Substitutions in an antibody Fv against a bacterial crp-type HTH domain

The starting design was an antibody Fv modelled against the HTH crp-type domain of the anaerobic regulatory protein from Aggregatibacter actinomycetemcomitans. Its heavy-chain loops covered a mostly nonpolar surface, and its light-chain loops met a basic edge. All structures and outcomes here were computed rather than measured, with changes in binding reflecting how a prediction rated each variant's interface.

Target sequence: MNAEERLAAFIYNLSQRYSARGFSAREFRLTMTRGDIGNYLGLTVETISRLLGRFQKLGVLSVQGKYITINNMA

Starting design: VH: QVQLVQSGAEVKKPGASVKVSCKASGYRFRFKLINWMRQAPGQGLEWMGWIIAFFDSRKYADKFQGRVTFTLDTSISTAYMELSRLRSDDTAVYYCARSTFDEESLDYWGQGTLVTVSS VL: DVVMTQSPLSLPVTLGQPASISCRSSQSLVDSDGDTELHWYLQKPGQSPQLLIYKASNRASGVPDRFSGSGSGTDFTLKISRVEAEDVGVYYCMQLIQYPLTFGQGTKLEIK

Predicted starting complex, target first:
Amino acid sequence: MNAEERLAAFIYNLSQRYSARGFSAREFRLTMTRGDIGNYLGLTVETISRLLGRFQKLGVLSVQGKYITINNMA
Amino acid sequence: QVQLVQSGAEVKKPGASVKVSCKASGYRFRFKLINWMRQAPGQGLEWMGWIIAFFDSRKYADKFQGRVTFTLDTSISTAYMELSRLRSDDTAVYYCARSTFDEESLDYWGQGTLVTVSS
Amino acid sequence: DVVMTQSPLSLPVTLGQPASISCRSSQSLVDSDGDTELHWYLQKPGQSPQLLIYKASNRASGVPDRFSGSGSGTDFTLKISRVEAEDVGVYYCMQLIQYPLTFGQGTKLEIK
Repeated sequence: MNAEERLAAFIYNLSQRYSARGFSAREFRLTMTRGDIGNYLGLTVETISRLLGRFQKLGVLSVQGKYITINNMA
Repeated sequence: QVQLVQSGAEVKKPGASVKVSCKASGYRFRFKLINWMRQAPGQGLEWMGWIIAFFDSRKYADKFQGRVTFTLDTSISTAYMELSRLRSDDTAVYYCARSTFDEESLDYWGQGTLVTVSS
Repeated sequence: DVVMTQSPLSLPVTLGQPASISCRSSQSLVDSDGDTELHWYLQKPGQSPQLLIYKASNRASGVPDRFSGSGSGTDFTLKISRVEAEDVGVYYCMQLIQYPLTFGQGTKLEIK
């Protein structure tokens, strides 16, 4: 998987783990720093920040501090 | 290689609905956006919205909000566009096209599906 | 909505001669990363559109180097250094800076 696919899969899996515990699949806290996510995924902080920016620009996600919201989820 | 293959032409009466399919191959379907556009005869291109599988997330252009529905079947890598309450001015060629997060362009397009709405 | 204005709308050209198409946007197409979200497509007769140029100046895979894009901000140009018969069709610019995505009206390139 390329970088965008790895990050998207990570966010999706986190969303599903929250949902499985009875929390929101659409809006959830991300307790890992971008550095932590980078170490986990094998990506630089710069790559993660750029890809999150692209996800937000396209309107798929919103990122506010440690909160991630998946926009327009059916 | 990347390919988007759309369903065949449709003839519909005013008030009916149409559902156009777009089958993707040659890439990981879940991780790319599928955009929908239309082109009325002799006219330019109009964006209708997008859908992406990885969060079942979608966006509709305001003009089509309430009349268009995008759905997916990820098991067959297929996106669908359904347009309801058809009018004669919905006569157009409908296109699906892929976009990515990194390059953001509409890099691969389906062949188009002519929908004719006539009484 | 971002209005995309192309000129000319009709462009008859002699084979082997250069062609130039202008696209203007009603607002800047530069995003927060410094990328220019202006893209060019060619729709050949009877075909679906195909990507030519992305982010103002980058040629898509398989696009001949006689095609070039330039410009920034709100004013953009697509150039063909020597028009070939296969270049006939309608050229569209598109912006991806804000929703709804919008296209120019199209420029029909024809051989004289």

Numbering runs sequentially along each chain, not by an antibody scheme. Heavy-chain Phe31 and Phe54 lay against the target's first helix, where heavy-chain Arg28 and Lys32 paired with target Glu5. Heavy-chain Leu33, Trp50, Phe55 and Phe101 gathered around target Leu58 and Val60. Acidic residues from both chains faced target Arg50, Arg54 and Lys57. Each trial was compared with the template, meaning the best design up to that point.

Trial 1 made heavy-chain L33F, replacing a CDR-H1 leucine that rested on target Leu58. The substitution was computed to be slightly favorable and was kept. Phe33 reached target Val60 as well as Leu58, so the larger ring probably covered this nonpolar patch more fully.

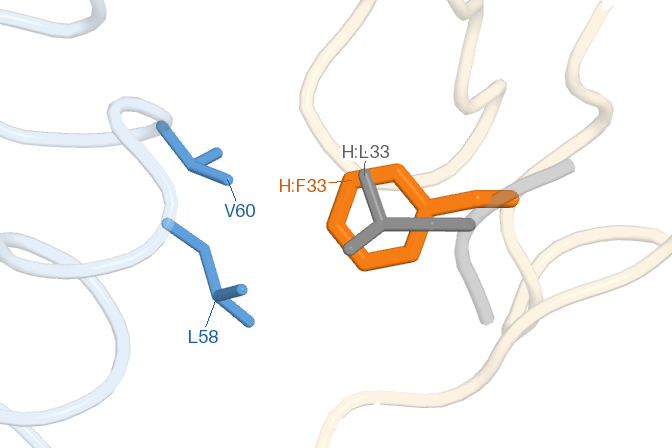
Heavy-chain L33F beside target Leu58 and Val60, with the old side chain gray, the new one orange and target residues blue. Dashes in these pictures mark polar contacts in a single prediction; the text follows the consensus of the predictions, so the two can differ.

In trial 2, heavy-chain F54V replaced a CDR-H2 ring lying against target Ala8 and Ala9. The variant was a far better predicted binder and became the template. Val54 still touched Ala8, while heavy-chain Phe31 gained contact with Ala9 and heavy-chain Asp102 made a backbone hydrogen bond to target Arg54. A compact side chain may have let the loops settle more comfortably against the helix.

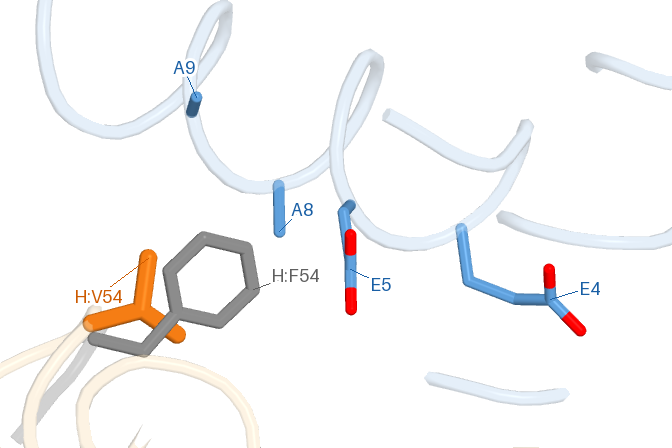
Heavy-chain F54V with target Glu4, Glu5, Ala8 and Ala9.

Trial 3 combined heavy-chain D102E with light-chain D33Q. Asp102 in CDR-H3 sat near the like charge of target Glu4 and made a backbone hydrogen bond to target Arg54, with which Asp33 in CDR-L1 formed a salt bridge. The pair was expected to enhance affinity slightly and was carried forward. Glu102 stayed near Glu4, now with a backbone hydrogen bond, paired with target Arg50 and touched target Leu51. Gln33 hydrogen-bonded to Arg54 and the Arg50 backbone. Longer reach may have helped at either position.

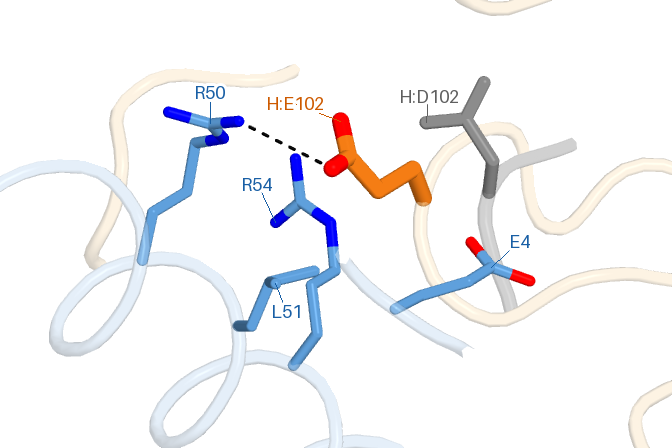
Heavy-chain D102E with target Glu4, Arg50, Leu51 and Arg54.

Trial 4 made heavy-chain F55L and R58L in CDR-H2. Phe55 had contacted target Ala8, Ile11, Val60 and Ile70, and Arg58 had bonded backbone to backbone with target Asn72. Predicted affinity was about the same, so the template stood. Leu55 traded Ile11 and Ile70 for target Tyr12, perhaps an even exchange. The bond to Asn72 survived, as backbone bonds often do when a side chain changes.

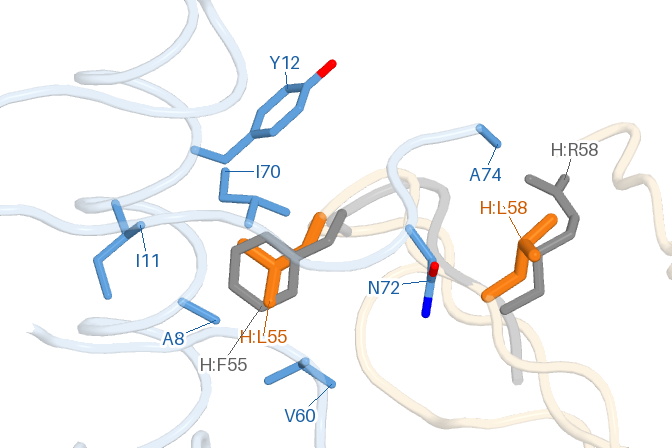
Heavy-chain F55L and R58L with target Ala8, Ile11, Tyr12, Val60, Ile70 and Asn72.

Heavy-chain F31E, in trial 5, replaced a CDR-H1 ring spread across target Met1, Glu5, Ala8 and Ala9. It was computed to be strongly unfavorable and was dropped. Glu31 touched only Glu5. The likely cost was the loss of nonpolar coverage, compounded by placing a negative charge beside an acidic stretch of helix.

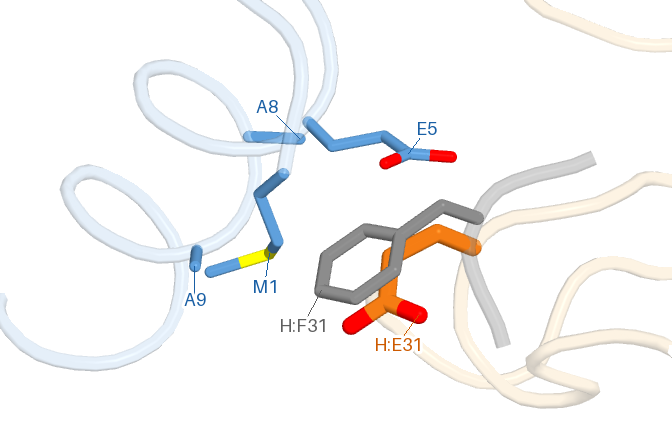
Heavy-chain F31E with target Met1, Glu5, Ala8 and Ala9.

Trial 6 made light-chain Y99F in CDR-L3, where the tyrosine leaned on target Leu58 and hydrogen-bonded to its backbone. The substitution was computed to be neutral and was not kept. Phe99 preserved the packing, and heavy-chain Trp50 now bonded to the Leu58 backbone, which may have compensated for the missing hydroxyl.

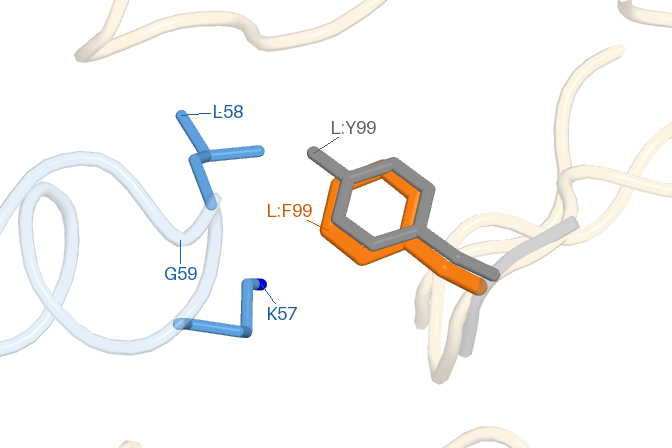
Light-chain Y99F with target Lys57, Leu58 and Gly59.

Trial 7 paired heavy-chain F101Y and E102W in CDR-H3. Phe101 had nestled among target Glu4, Phe55, Leu58 and Val60, while Glu102 held its salt bridge to target Arg50. This was a poorer predicted binder and was set aside. Tyr101 lost Val60, and Trp102 lay across target Glu4, Arg50, Leu51 and Arg54 without the charge pairing. A hydroxyl in a nonpolar site or the bulk of tryptophan could have been responsible.

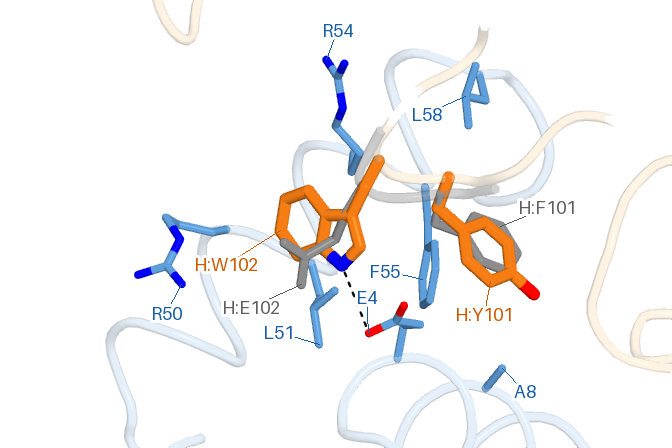
Heavy-chain F101Y and E102W with target Glu4, Arg50, Leu51, Arg54, Phe55 and Leu58.

In trial 8, heavy-chain F31N replaced the ring on the target's first helix, and light-chain Q33D replaced the glutamine bonded to target Arg50 and Arg54. Together they were expected to reduce affinity, and neither was kept. Asn31 hydrogen-bonded to target Glu4 and touched Glu5, but gave up target Met1, Ala8 and Ala9. Asp33 only grazed target Lys57. Loss of the ring probably mattered, as in trial 5, though the light-chain reversal may have contributed.

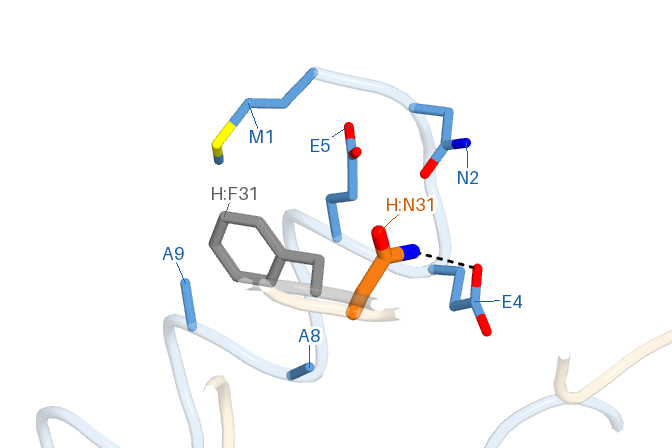
Heavy-chain F31N with target Met1, Glu4, Glu5, Ala8 and Ala9.

Trial 9 made heavy-chain V54I and R58Q, at residues that met target Ala8 and the backbone of target Asn72, respectively. Expected affinity hardly moved, and the template was retained. Ile54 touched Ala8 and target Tyr12, and Gln58 preserved the backbone bond. Position 54 seemed to accept either branched aliphatic side chain more readily than its original ring.

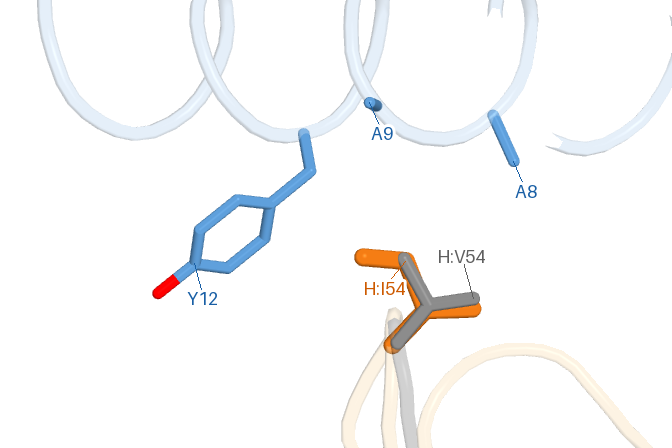
Heavy-chain V54I with target Ala8, Ala9 and Tyr12.

Trial 10 joined heavy-chain T100S in CDR-H3 to light-chain L101R in CDR-L3. Thr100 had only brushed target Glu4 and Leu58, and Leu101 had no consistent contact with the target. The result was a better predicted binder and became the template. Ser100 made marginal contact with Glu4, as did Arg101 with Leu58, so their own contacts did not explain the gain. The effect may have been indirect, since heavy-chain Val54 now reached target Tyr12 and heavy-chain Phe101 reached target Ala8.

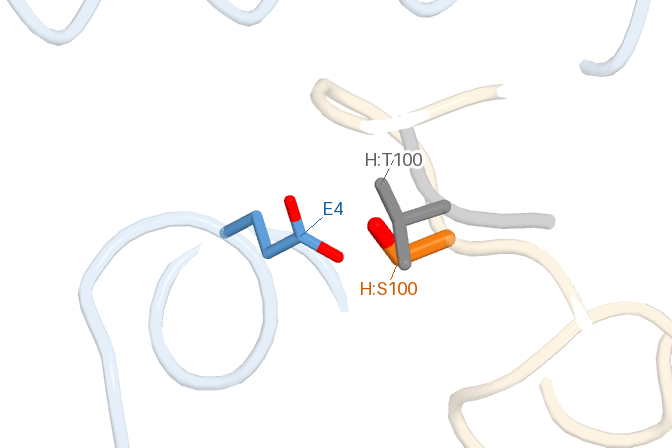
Heavy-chain T100S with target Glu4.

Heavy-chain S57Y, in trial 11, replaced a CDR-H2 serine that hydrogen-bonded to the backbone of target Asn71. It was computed to be unfavorable and was discarded. Tyr57 bonded instead to the backbone of target Gly59 and spread over target Val60, Asn71 and Asn72. Meanwhile heavy-chain Val54 lost target Ala8 and heavy-chain Phe101 lost Val60, suggesting that the large ring won its contacts by disturbing more central ones.

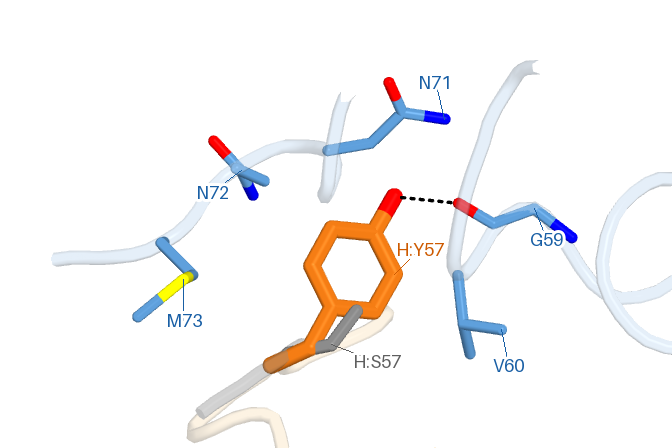
Heavy-chain S57Y with target Gly59, Val60, Asn71, Asn72 and Met73.

Trial 12 made heavy-chain F101K and E102H. Phe101 had lain among target Glu4, Ala8, Phe55, Leu58 and Val60, and Glu102 had met target Glu4, Arg50 and Leu51. The substitutions were expected to reduce affinity and were not adopted. Lys101 scarcely reached target Glu4 and Arg54, and His102 made only a backbone hydrogen bond to Arg54. A charged lysine was probably ill suited to the nonpolar site, although its effect was not isolated.

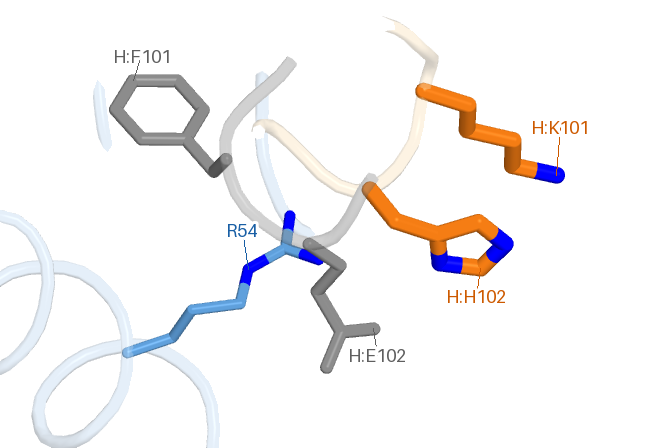
Heavy-chain F101K and E102H near target Arg54, with the old binder laid onto the new pose.

Trial 13 combined light-chain D35E and Y99I. Asp35 in CDR-L1 had formed a salt bridge with target Arg54, and Tyr99 had engaged target Leu58. The variant was an equivalent predicted binder, leaving the template in place. Glu35 hardly met Arg54, and Ile99 had no lasting target contact. New interactions, including heavy-chain Trp50 against Leu58, may have offset these losses.

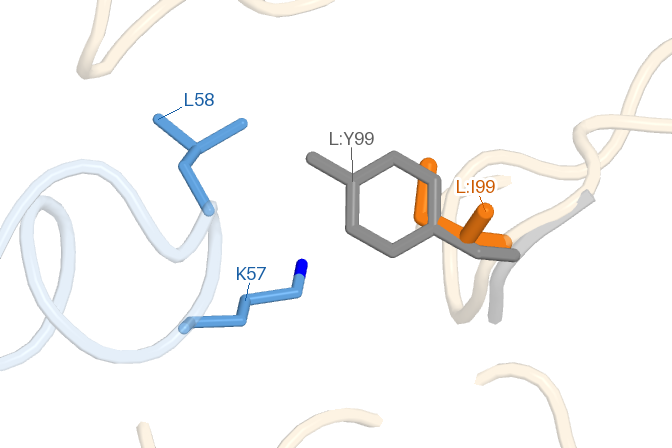
Light-chain Y99I with target Lys57 and Leu58.

In trial 14, light-chain E37Q replaced another CDR-L1 partner of target Arg54. It was computed to be neutral and was not carried forward. Gln37 only skimmed Arg54, but light-chain Lys55 no longer sat close to that like-charged arginine. With other binder acids nearby, this salt bridge was probably redundant.

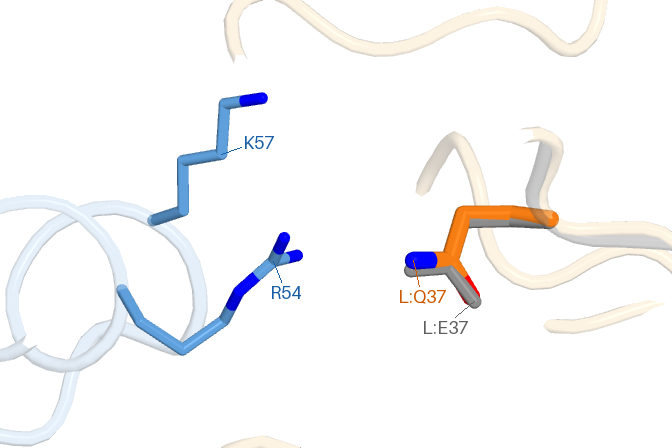
Light-chain E37Q with target Arg54 and Lys57.

Trial 15 made heavy-chain F101L and E102Q, replacing the ring in the nonpolar site and the acid paired with target Arg50. No clear change in affinity was expected, and the template stayed. Heavy-chain Leu101 touched target Glu4 and Phe55, Gln102 touched Glu4, and heavy-chain Lys32 regained its salt bridge to target Glu5. Leucine may have preserved enough nonpolar contact, while glutamine may have balanced the lost Arg50 pairing by relieving repulsion from Glu4.

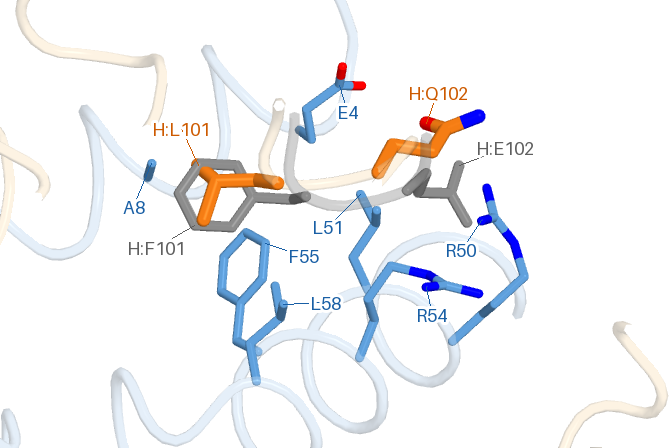
Heavy-chain F101L and E102Q with target Glu4, Ala8, Arg50, Leu51, Phe55 and Leu58.

Trial 16 paired heavy-chain R30K with light-chain Y99Q. Arg30 in CDR-H1 had rested on target Tyr12, and Tyr99 on target Leu58. The combination was computed to be unfavorable and was dropped. Lys30 made only faint contact with Tyr12, while Gln99 kept the hydrogen bond to the Leu58 backbone but lost the packing. Since isoleucine had also lost that packing without evident cost, the contacts did not fully explain the result.

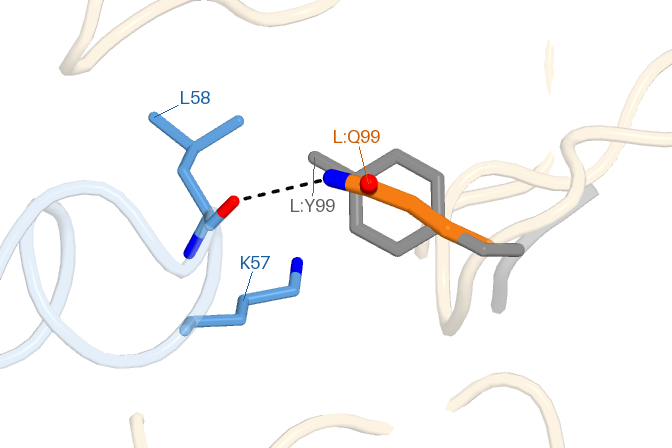
Light-chain Y99Q with target Lys57 and Leu58.

Trial 17 made heavy-chain R30E alone, again replacing the arginine on target Tyr12. Predicted affinity was essentially unchanged, and the template was kept. Glu30 made no stable target contact, so the contact with Tyr12 appeared dispensable. This pointed tentatively to light-chain Gln99 as the liability in trial 16, perhaps because a polar amide sat poorly beside target Leu58.

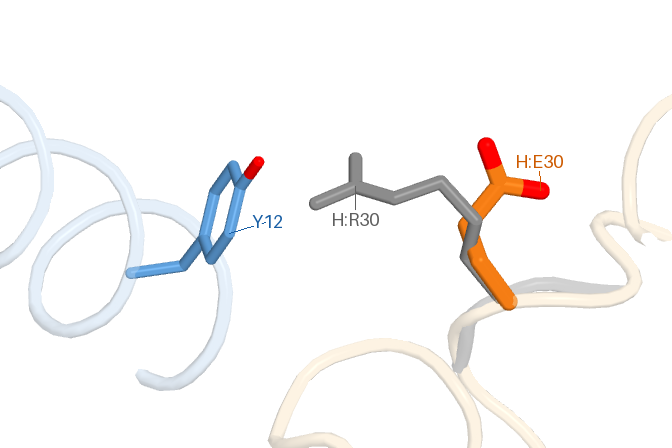
Heavy-chain R30E with target Tyr12.

The best design overall was the template from trial 10, a far better predicted binder than the start, with a confidently modelled interface. It carried heavy-chain L33F, F54V, T100S and D102E, together with light-chain D33Q and L101R.

Final design: VH: QVQLVQSGAEVKKPGASVKVSCKASGYRFRFKFINWMRQAPGQGLEWMGWIIAVFDSRKYADKFQGRVTFTLDTSISTAYMELSRLRSDDTAVYYCARSSFEEESLDYWGQGTLVTVSS VL: DVVMTQSPLSLPVTLGQPASISCRSSQSLVDSQGDTELHWYLQKPGQSPQLLIYKASNRASGVPDRFSGSGSGTDFTLKISRVEAEDVGVYYCMQLIQYPRTFGQGTKLEIK

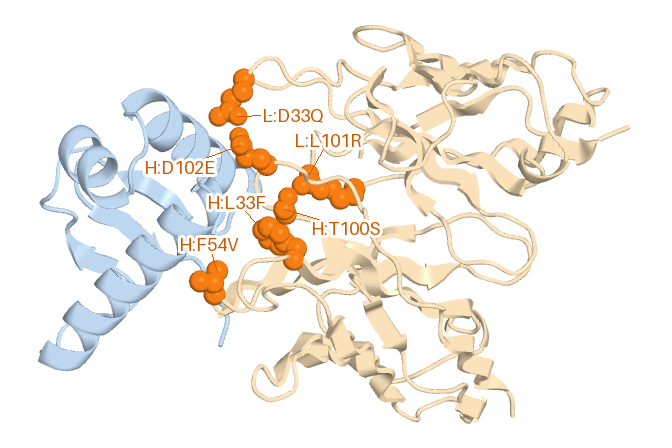
The whole final complex, with the target pale blue, the binder pale orange and side chains that differ from the start as orange spheres.

The predictions favored a binder whose heavy-chain loops laid well-sized nonpolar side chains on the target's first helix and its Leu58 and Val60 patch. The clearest preferences were phenylalanine at heavy-chain 31 and valine or isoleucine at heavy-chain 54, with a slight advantage for phenylalanine at heavy-chain 33. Heavy-chain 55 and 101 carried much of the remaining packing as phenylalanines, and each tolerated leucine within a paired substitution. Heavy-chain Ser100 and light-chain Arg101 were favored as a pair, as were, slightly, heavy-chain Glu102 and light-chain Gln33.

Around that core, the favored design offered acidic and polar partners to target Arg50, Arg54 and Lys57, though individual salt bridges could be spared. Tyrosine or a nonpolar residue suited light-chain 99. The predictions argued against acidic or small polar residues at heavy-chain 31 and against large rings at heavy-chain 54 or 57. They also disfavored tyrosine with tryptophan, or lysine with histidine, at heavy-chain 101 and 102. Against this target, a side chain that fitted its site tended to count for more than one that simply touched more residues.